The target is a polymer-forming cytoskeletal protein from Comamonas.

Target sequence: MSTFEIDFQEQNIRARVPAGSELTGSIAYSTGLLLEGKVSGNLQLNGSLVLLQSGHLDGMVEIHGDAYVLGQMSVEKALIHGVLHIGTGAAVSGFVQARDFQLHAGADVSASLNRLT

Starting antibody, with heavy chain (HC) and light chain (LC) each numbered sequentially: VH: QVQLQQSGSELVRPGASVKLSCKASGYDFEDRNIHWVKQRPGQGLEWIGTIYPWPDLAYYDEKFKNKATLTVDTSSSTAFMQLSSLTSEDSAVYFCTRRYRRGRVRIRFGYWGQGTLVTVSA VL: QAVVTQESALTTSPGETVTLTCRSSTGAVADSHGANWVQEKPDHFFTGLIGDTSNRLPGVPARFSGSLIGHKAALTITGAQTEDESVYFCALRYDGVWVFGGGTKLTVL

Predicted structure:
Amino acid sequence: MSTFEIDFQEQNIRARVPAGSELTGSIAYSTGLLLEGKVSGNLQLNGSLVLLQSGHLDGMVEIHGDAYVLGQMSVEKALIHGVLHIGTGAAVSGFVQARDFQLHAGADVSASLNRLT
Amino acid sequence: QVQLQQSGSELVRPGASVKLSCKASGYDFEDRNIHWVKQRPGQGLEWIGTIYPWPDLAYYDEKFKNKATLTVDTSSSTAFMQLSSLTSEDSAVYFCTRRYRRGRVRIRFGYWGQGTLVTVSA
Amino acid sequence: QAVVTQESALTTSPGETVTLTCRSSTGAVADSHGANWVQEKPDHFFTGLIGDTSNRLPGVPARFSGSLIGHKAALTITGAQTEDESVYFCALRYDGVWVFGGGTKLTVL
């Protein structure tokens, strides 16, 4: 069973990049982000990330919250100040730092996962 | 005043589908998820699932994944539950219920609709 | 599948303190289970009482309190009143899925 419920109200998620959208460059949100499309470059969130199955995230990432990854995350470096959740069918690669990790069965993790000290 | 007004009773045949509604008022509809709960006569409660009006995503108990479909219409502030392939086991009263949240005070089943009776008669 | 168990029935008298319990088949009930308590009055009239173990819904009388006692969630009614005669359900959360108990029928005589 893959009941990966995300409580959008508790995770401070107020912004959305819909499927079919592609953003490139240095991107910052003062809240969390629901990512269904593609973001490439530098991403900074003052909240949690939800990367759905259709979503793609490449580059440098800093998240002041938790991250829920169900899509594809290919980073040079990601810094997640909370917990990184990697769901079934997700693909995560690159260098990732987080406070803690929760990996679900069927996640495709080729990343270096490093707990913050 | 938060109110959840549910649609009227349904009498349906086995194998049919039914769509129940839950019209919300007294708050910003997108700010709170809505749960659906089943009560069979003389039985306890079963949680069916919940829907977040924004971003229009639903989560289900495994038992109901192939039975119930949760949707919303934000323009009318209404949540819906469709029940498919009805059998006598689906005869029940169905409730919508909304969380209360203010600051740190959180009650996940705070406000309840009046319920909709569904009767599946052979 | 987790099972949530409540007393099937309890009887009390006006002015008495009564405690209803909510047990999990998976082990001790913790704050992470987010225990909720709901009251059902006749004709399917449901109202929330308690969430996240101990948070009271505004408008719920102060005689209702929630806690964790002896590995269970508990609803305590301090100074029960005749209008408290109802069925009380608890609910516990397991990885995003909610499971209700069978309900406790409280009689106040």

All structures and binding effects described here are computed, not measured.

## Trial 1

Q: What do D to T at HC position 31 and R to Y at LC position 93 do to affinity?

A: They are predicted to reduce it. In the starting design, HC D31 makes a backbone hydrogen bond with target Q9, and LC R93 forms a salt bridge with target E5. The variant cannot be placed reliably on the target. Tyrosine has no positive charge to offer E5, a plausible cost, though either mutation could be responsible.

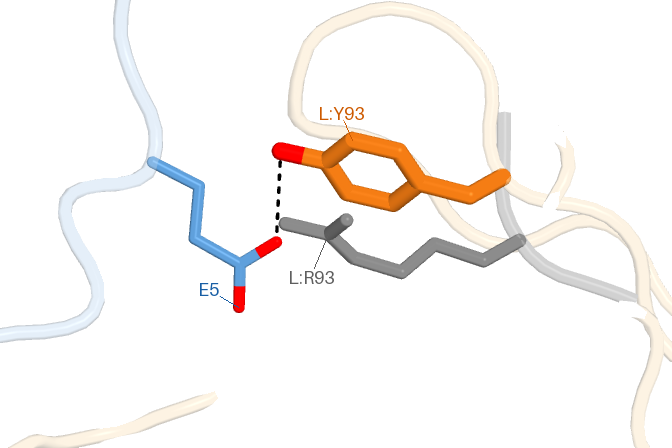
R to Y at LC position 93 near target E5, with the old side chain gray, the new one orange and target residues blue. The close-ups each come from a single predicted structure, whose polar contacts are dashed; only those that persist from model to model count as bonds in the text.

## Trial 2

Q: Is it true that E to K at HC position 30, T to Q at HC position 50 and R to L at HC position 99 weaken binding?

A: Yes, the predicted loss is large. HC E30 and HC T50 only graze target Q9 and E5, respectively, whereas HC R99 in CDR-H3 forms salt bridges with target D7 and E10. No dependable binding arrangement emerges for the variant. Putting a hydrophobic leucine beside those acids is the likeliest problem.

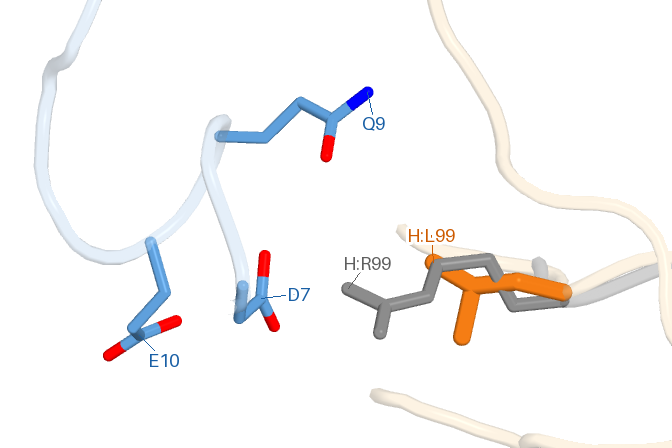
R to L at HC position 99, with target D7, Q9 and E10.

## Trial 3

Q: Do P to E at HC position 55 and R to H at HC position 101 help or hurt?

A: They hurt badly in the prediction. HC P55 in CDR-H2 rests against target F8 and L34, while HC R101 lies along target E10 and pairs with its charge. The variant's position on the target is uncertain. Glutamate probably suits that hydrophobic patch poorly, and the shorter, mostly neutral histidine may lose the hold on E10.

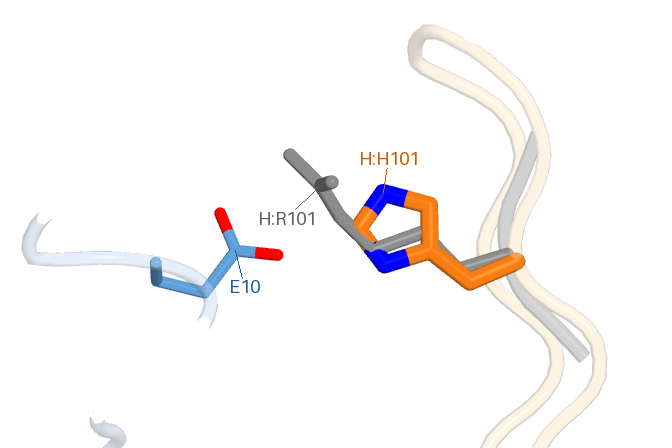
R to H at HC position 101 near target E10, with the variant laid onto the earlier design's pose.

## Trial 4

Q: How does affinity respond to D to E at HC position 31, R to G at HC position 32 and Y to W at HC position 52?

A: It is predicted to rise. HC E31 gives up the backbone hydrogen bond to target Q9, and HC G32 takes it over, where arginine had only brushed that residue. HC Y52 hydrogen-bonded to target E5 and lay along E5, D7, F8 and Q9; tryptophan instead covers target I6, D7 and F8.

Nearby, HC W54 reaches target F8, HC R99 hydrogen-bonds to target Q9, and HC R106 pairs with target D7. HC R99 and R101 lose their salt bridges to target E10, and HC Y59 loses its bond to the target I6 backbone. Broader hydrophobic contact may outweigh these losses, but the credit cannot be divided. All three mutations enter the working design.

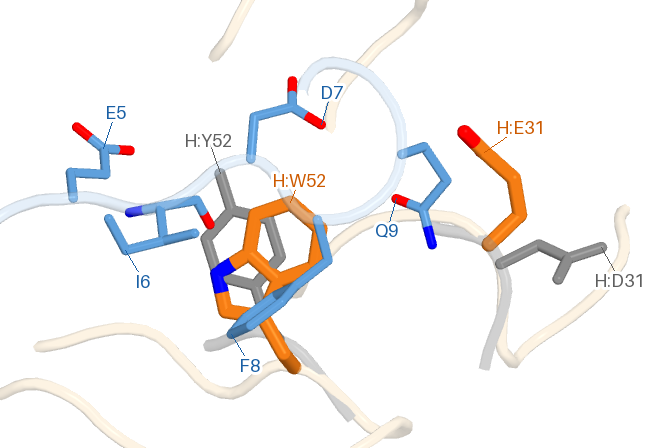
Y to W at HC position 52 and D to E at HC position 31, with target E5 through Q9.

## Trial 5

Q: Would a variant with W to Y at HC position 52 and R to N at HC position 99 bind more poorly than the working design?

A: Yes, much more poorly, according to the prediction. Tyrosine keeps contact with target D7 and F8 but not I6. Asparagine makes no lasting contact, whereas HC R99 held target D7 by charge and Q9 by a hydrogen bond. The bonds from HC G32 to target Q9 and from LC R93 to the target E5 backbone also vanish. Together with trial 2, this suggests that HC position 99 needs arginine's reach and charge.

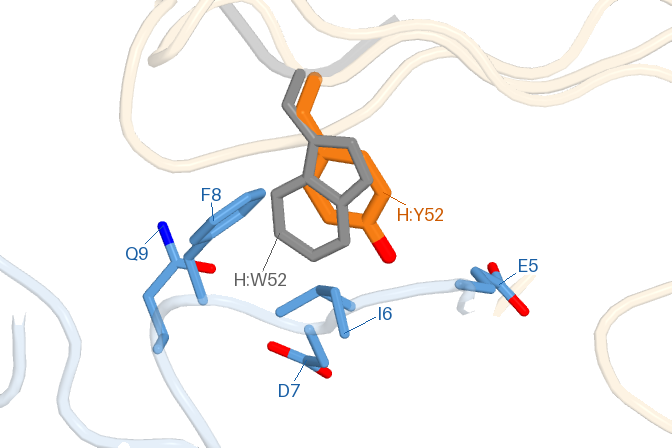
W to Y at HC position 52, with target E5 through Q9.

## Trial 6

Q: Do G to L at HC position 32 and R to Q at LC position 93 help or hurt?

A: They are predicted to hurt. Leucine loses glycine's backbone bond to target Q9. Glutamine still hydrogen-bonds to target E5 but cannot reproduce arginine's salt bridge. The CDR-H3 arginines change partners: HC R99 pairs with target E5 and releases Q9, while HC R101 replaces HC R106 at target D7. These new pairings apparently fail to compensate.

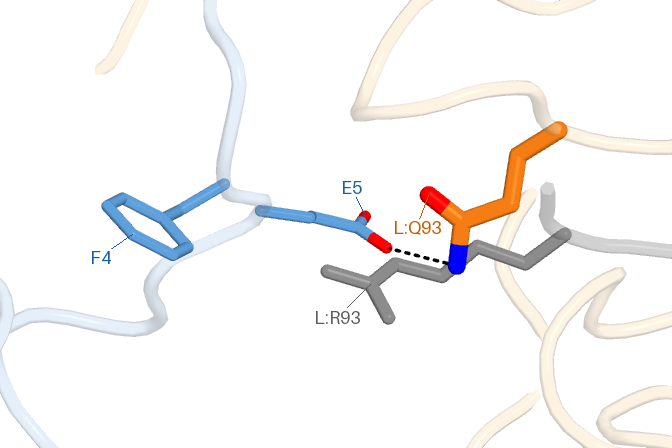
R to Q at LC position 93, with target F4 and E5.

## Trial 7

Q: What happens to affinity with Y to V at HC position 59 and V to T at LC position 97?

A: Predicted affinity falls sharply. HC Y59 has only light contact with target F4, I6 and F8, and LC V97 has no persistent partner, yet the variant finds no convincing fit. Such faint contacts do not explain so large a loss.

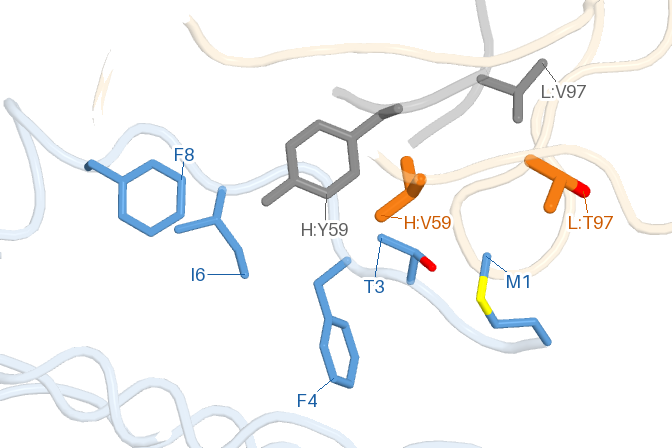
Y to V at HC position 59 and V to T at LC position 97, with target M1, T3, F4, I6 and F8.

## Trial 8

Q: Is binding poorer with P to R at HC position 55 and R to S at HC position 101?

A: Yes, it is predicted to be far poorer. HC P55 now nestles against target F8, R16 and L34, with a backbone hydrogen bond to R16, while HC R101 merely skims target D7 and Q9. The variant has no reliable placement. Losing proline is the stronger suspect, since a long, charged side chain would struggle to copy its compact fit.

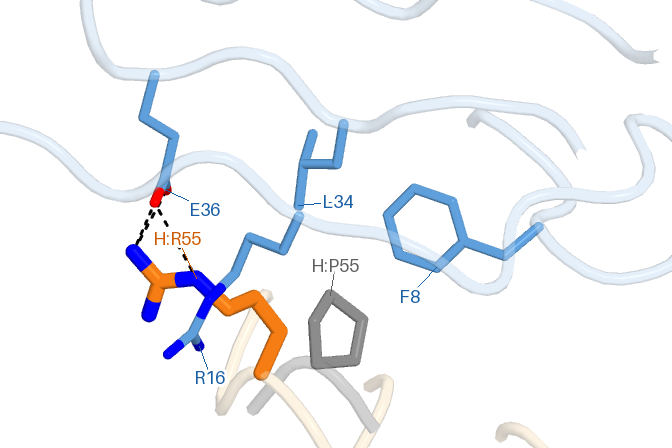
P to R at HC position 55, with target F8, R16, L34 and E36.

## Trial 9

Q: Do G to N at HC position 32 and G to A at LC position 96 help or hurt?

A: They are expected to hurt greatly. HC G32 supplied a backbone bond to target Q9, and LC G96 lightly touched target T3 and E5. How the variant would sit is unclear. Glycine permits tight approaches and unusual backbone angles, so adding a side chain may disturb either loop.

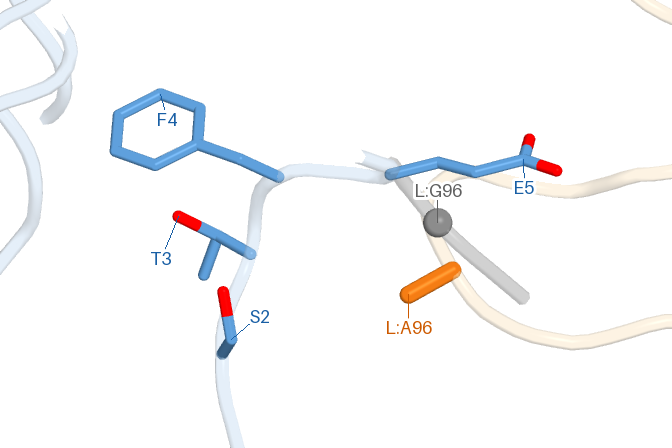
G to A at LC position 96, with target S2, T3, F4 and E5.

## Trial 10

Q: What do R to H at HC position 106 and R to K at LC position 93 do to affinity?

A: They leave predicted affinity about the same. Histidine only brushes target D7, where HC R106 formed salt bridges with D7 and E10. Lysine preserves the salt bridge to target E5, though not the bond to its backbone, suggesting that charge is what counts at LC position 93. The contacts do not explain why the HC losses cost so little. The working design stays unchanged.

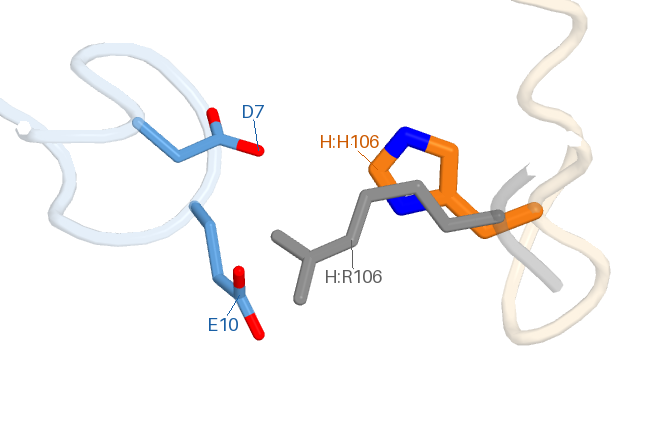
R to H at HC position 106, with target D7 and E10.

## Trial 11

Q: Is it true that L to I at HC position 57 and R to Y at HC position 101 weaken binding?

A: No, binding is predicted to be stronger. Isoleucine lies against target F8 just as leucine did. Tyrosine settles against target Q9, where arginine had only glancing contact with D7 and Q9, so a flat ring may make better use of this spot.

HC W52 also gains target Q9, and HC Y59 meets target F8 and regains its bond to the I6 backbone. In exchange, HC G32 loses its bond to target Q9, HC W52 leaves target I6, and HC W54 leaves target F8. Both mutations join the working design, their separate effects unknown.

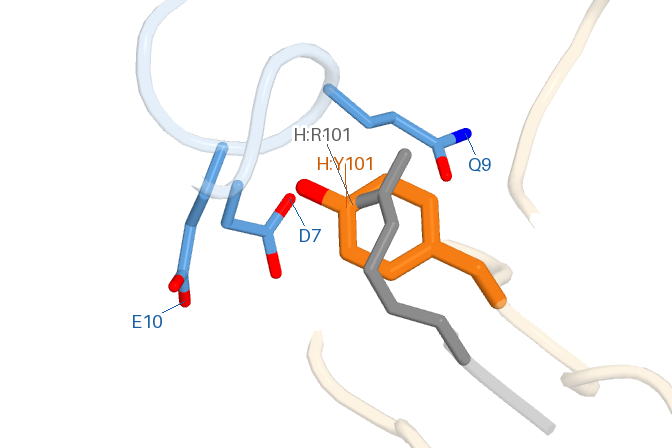
R to Y at HC position 101, with target D7, Q9 and E10.

## Trial 12

Q: Do P to Y at HC position 55 and R to A at LC position 93 help or hurt?

A: They hurt severely in the prediction. Proline was fitted against target F8 and L34 and bonded through its backbone to R16, while LC R93 paired with target E5. The variant yields no trustworthy arrangement. Tyrosine may be too bulky for proline's niche, and alanine cannot form a salt bridge.

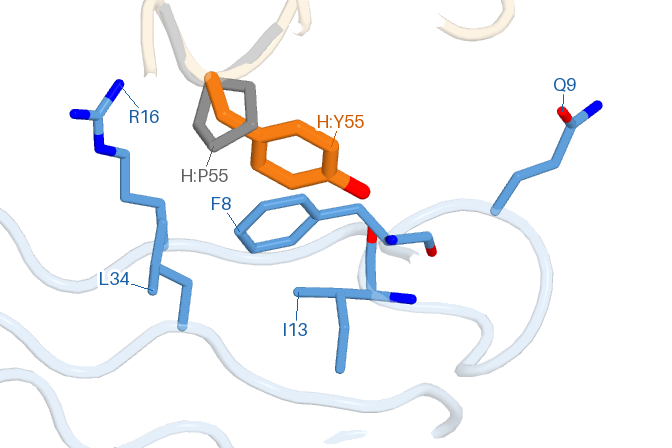
P to Y at HC position 55 near target F8, R16 and L34, with the variant laid onto the earlier design's pose.

## Trial 13

Q: How does affinity respond to R to D at HC position 108 and D to N at LC position 95?

A: It is predicted to rise. HC position 108 gives up its salt bridge to target D7 and makes no stable contact, but HC R106 picks up that pairing. LC D95 skimmed target T3, F4 and E5, and asparagine skims only E5. HC Y59 loses contact with target F4.

Removing a negative charge near target E5 may ease repulsion, and HC R108 may have been redundant, though the contacts give no firm explanation. Both mutations are carried forward.

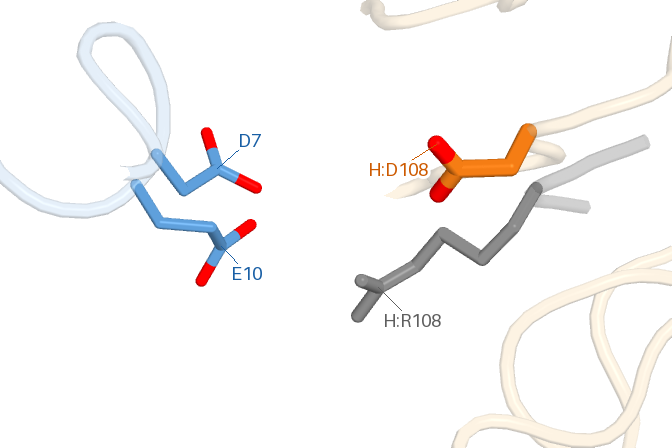
R to D at HC position 108, with target D7 and E10.

## Trial 14

Q: Would W to F at HC position 52 and Y to T at HC position 101 give poorer binding than the working design?

A: Yes, the predicted drop is large. Phenylalanine touches the same target D7, F8 and Q9 as tryptophan, but with a smaller ring. Threonine loses tyrosine's contact with target Q9 and E10. LC R93 gains salt bridges to target D7 and E10, while HC R106 loses D7. Reduced aromatic coverage probably accounts for the decline.

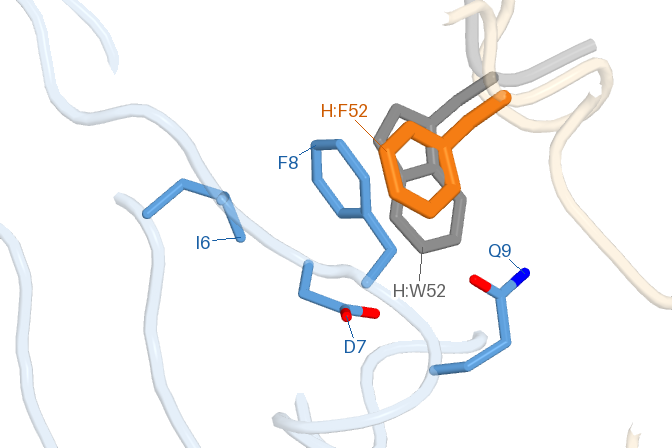
W to F at HC position 52, with target I6, D7, F8 and Q9.

## What the target wants

The best design comes from trial 13 and combines the mutations of trials 4, 11 and 13. It is predicted to bind far better than the starting antibody, with a confidently modelled interface.

Final sequences: VH: QVQLQQSGSELVRPGASVKLSCKASGYDFEEGNIHWVKQRPGQGLEWIGTIWPWPDIAYYDEKFKNKATLTVDTSSSTAFMQLSSLTSEDSAVYFCTRRYYRGRVRIDFGYWGQGTLVTVSA VL: QAVVTQESALTTSPGETVTLTCRSSTGAVADSHGANWVQEKPDHFFTGLIGDTSNRLPGVPARFSGSLIGHKAALTITGAQTEDESVYFCALRYNGVWVFGGGTKLTVL

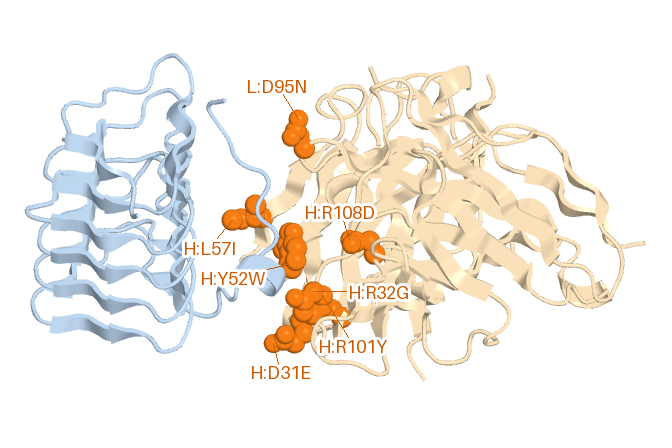
The final complex, with the target pale blue, the binder pale orange and side chains that differ from the start as orange spheres.

The predictions favor large aromatic side chains around the target's short helix: HC W52 over D7, F8 and Q9, and HC Y101 against Q9 and E10. Beside these, HC W54 covers target I13, R14 and A15, HC Y59 lies on target E5 and bonds to the I6 backbone, and compact HC P55 fits against target F8, R16 and L34.

They also favor well-placed charges. HC R99 holds target D7 and Q9, HC E31 pairs with target R14, and LC position 93 fares best with arginine or lysine. HC R106 pairs with target D7 and E10, though it appears more replaceable. Extra positive charge is not automatically useful, since improved designs shed arginines at HC positions 32, 101 and 108.

The predictions argue against replacing HC P55, R99 or Y59, shrinking the rings at HC positions 52 and 101, neutralizing LC position 93, or adding side chains at HC G32 and LC G96. Because every trial combines mutations, each of these preferences remains an inference.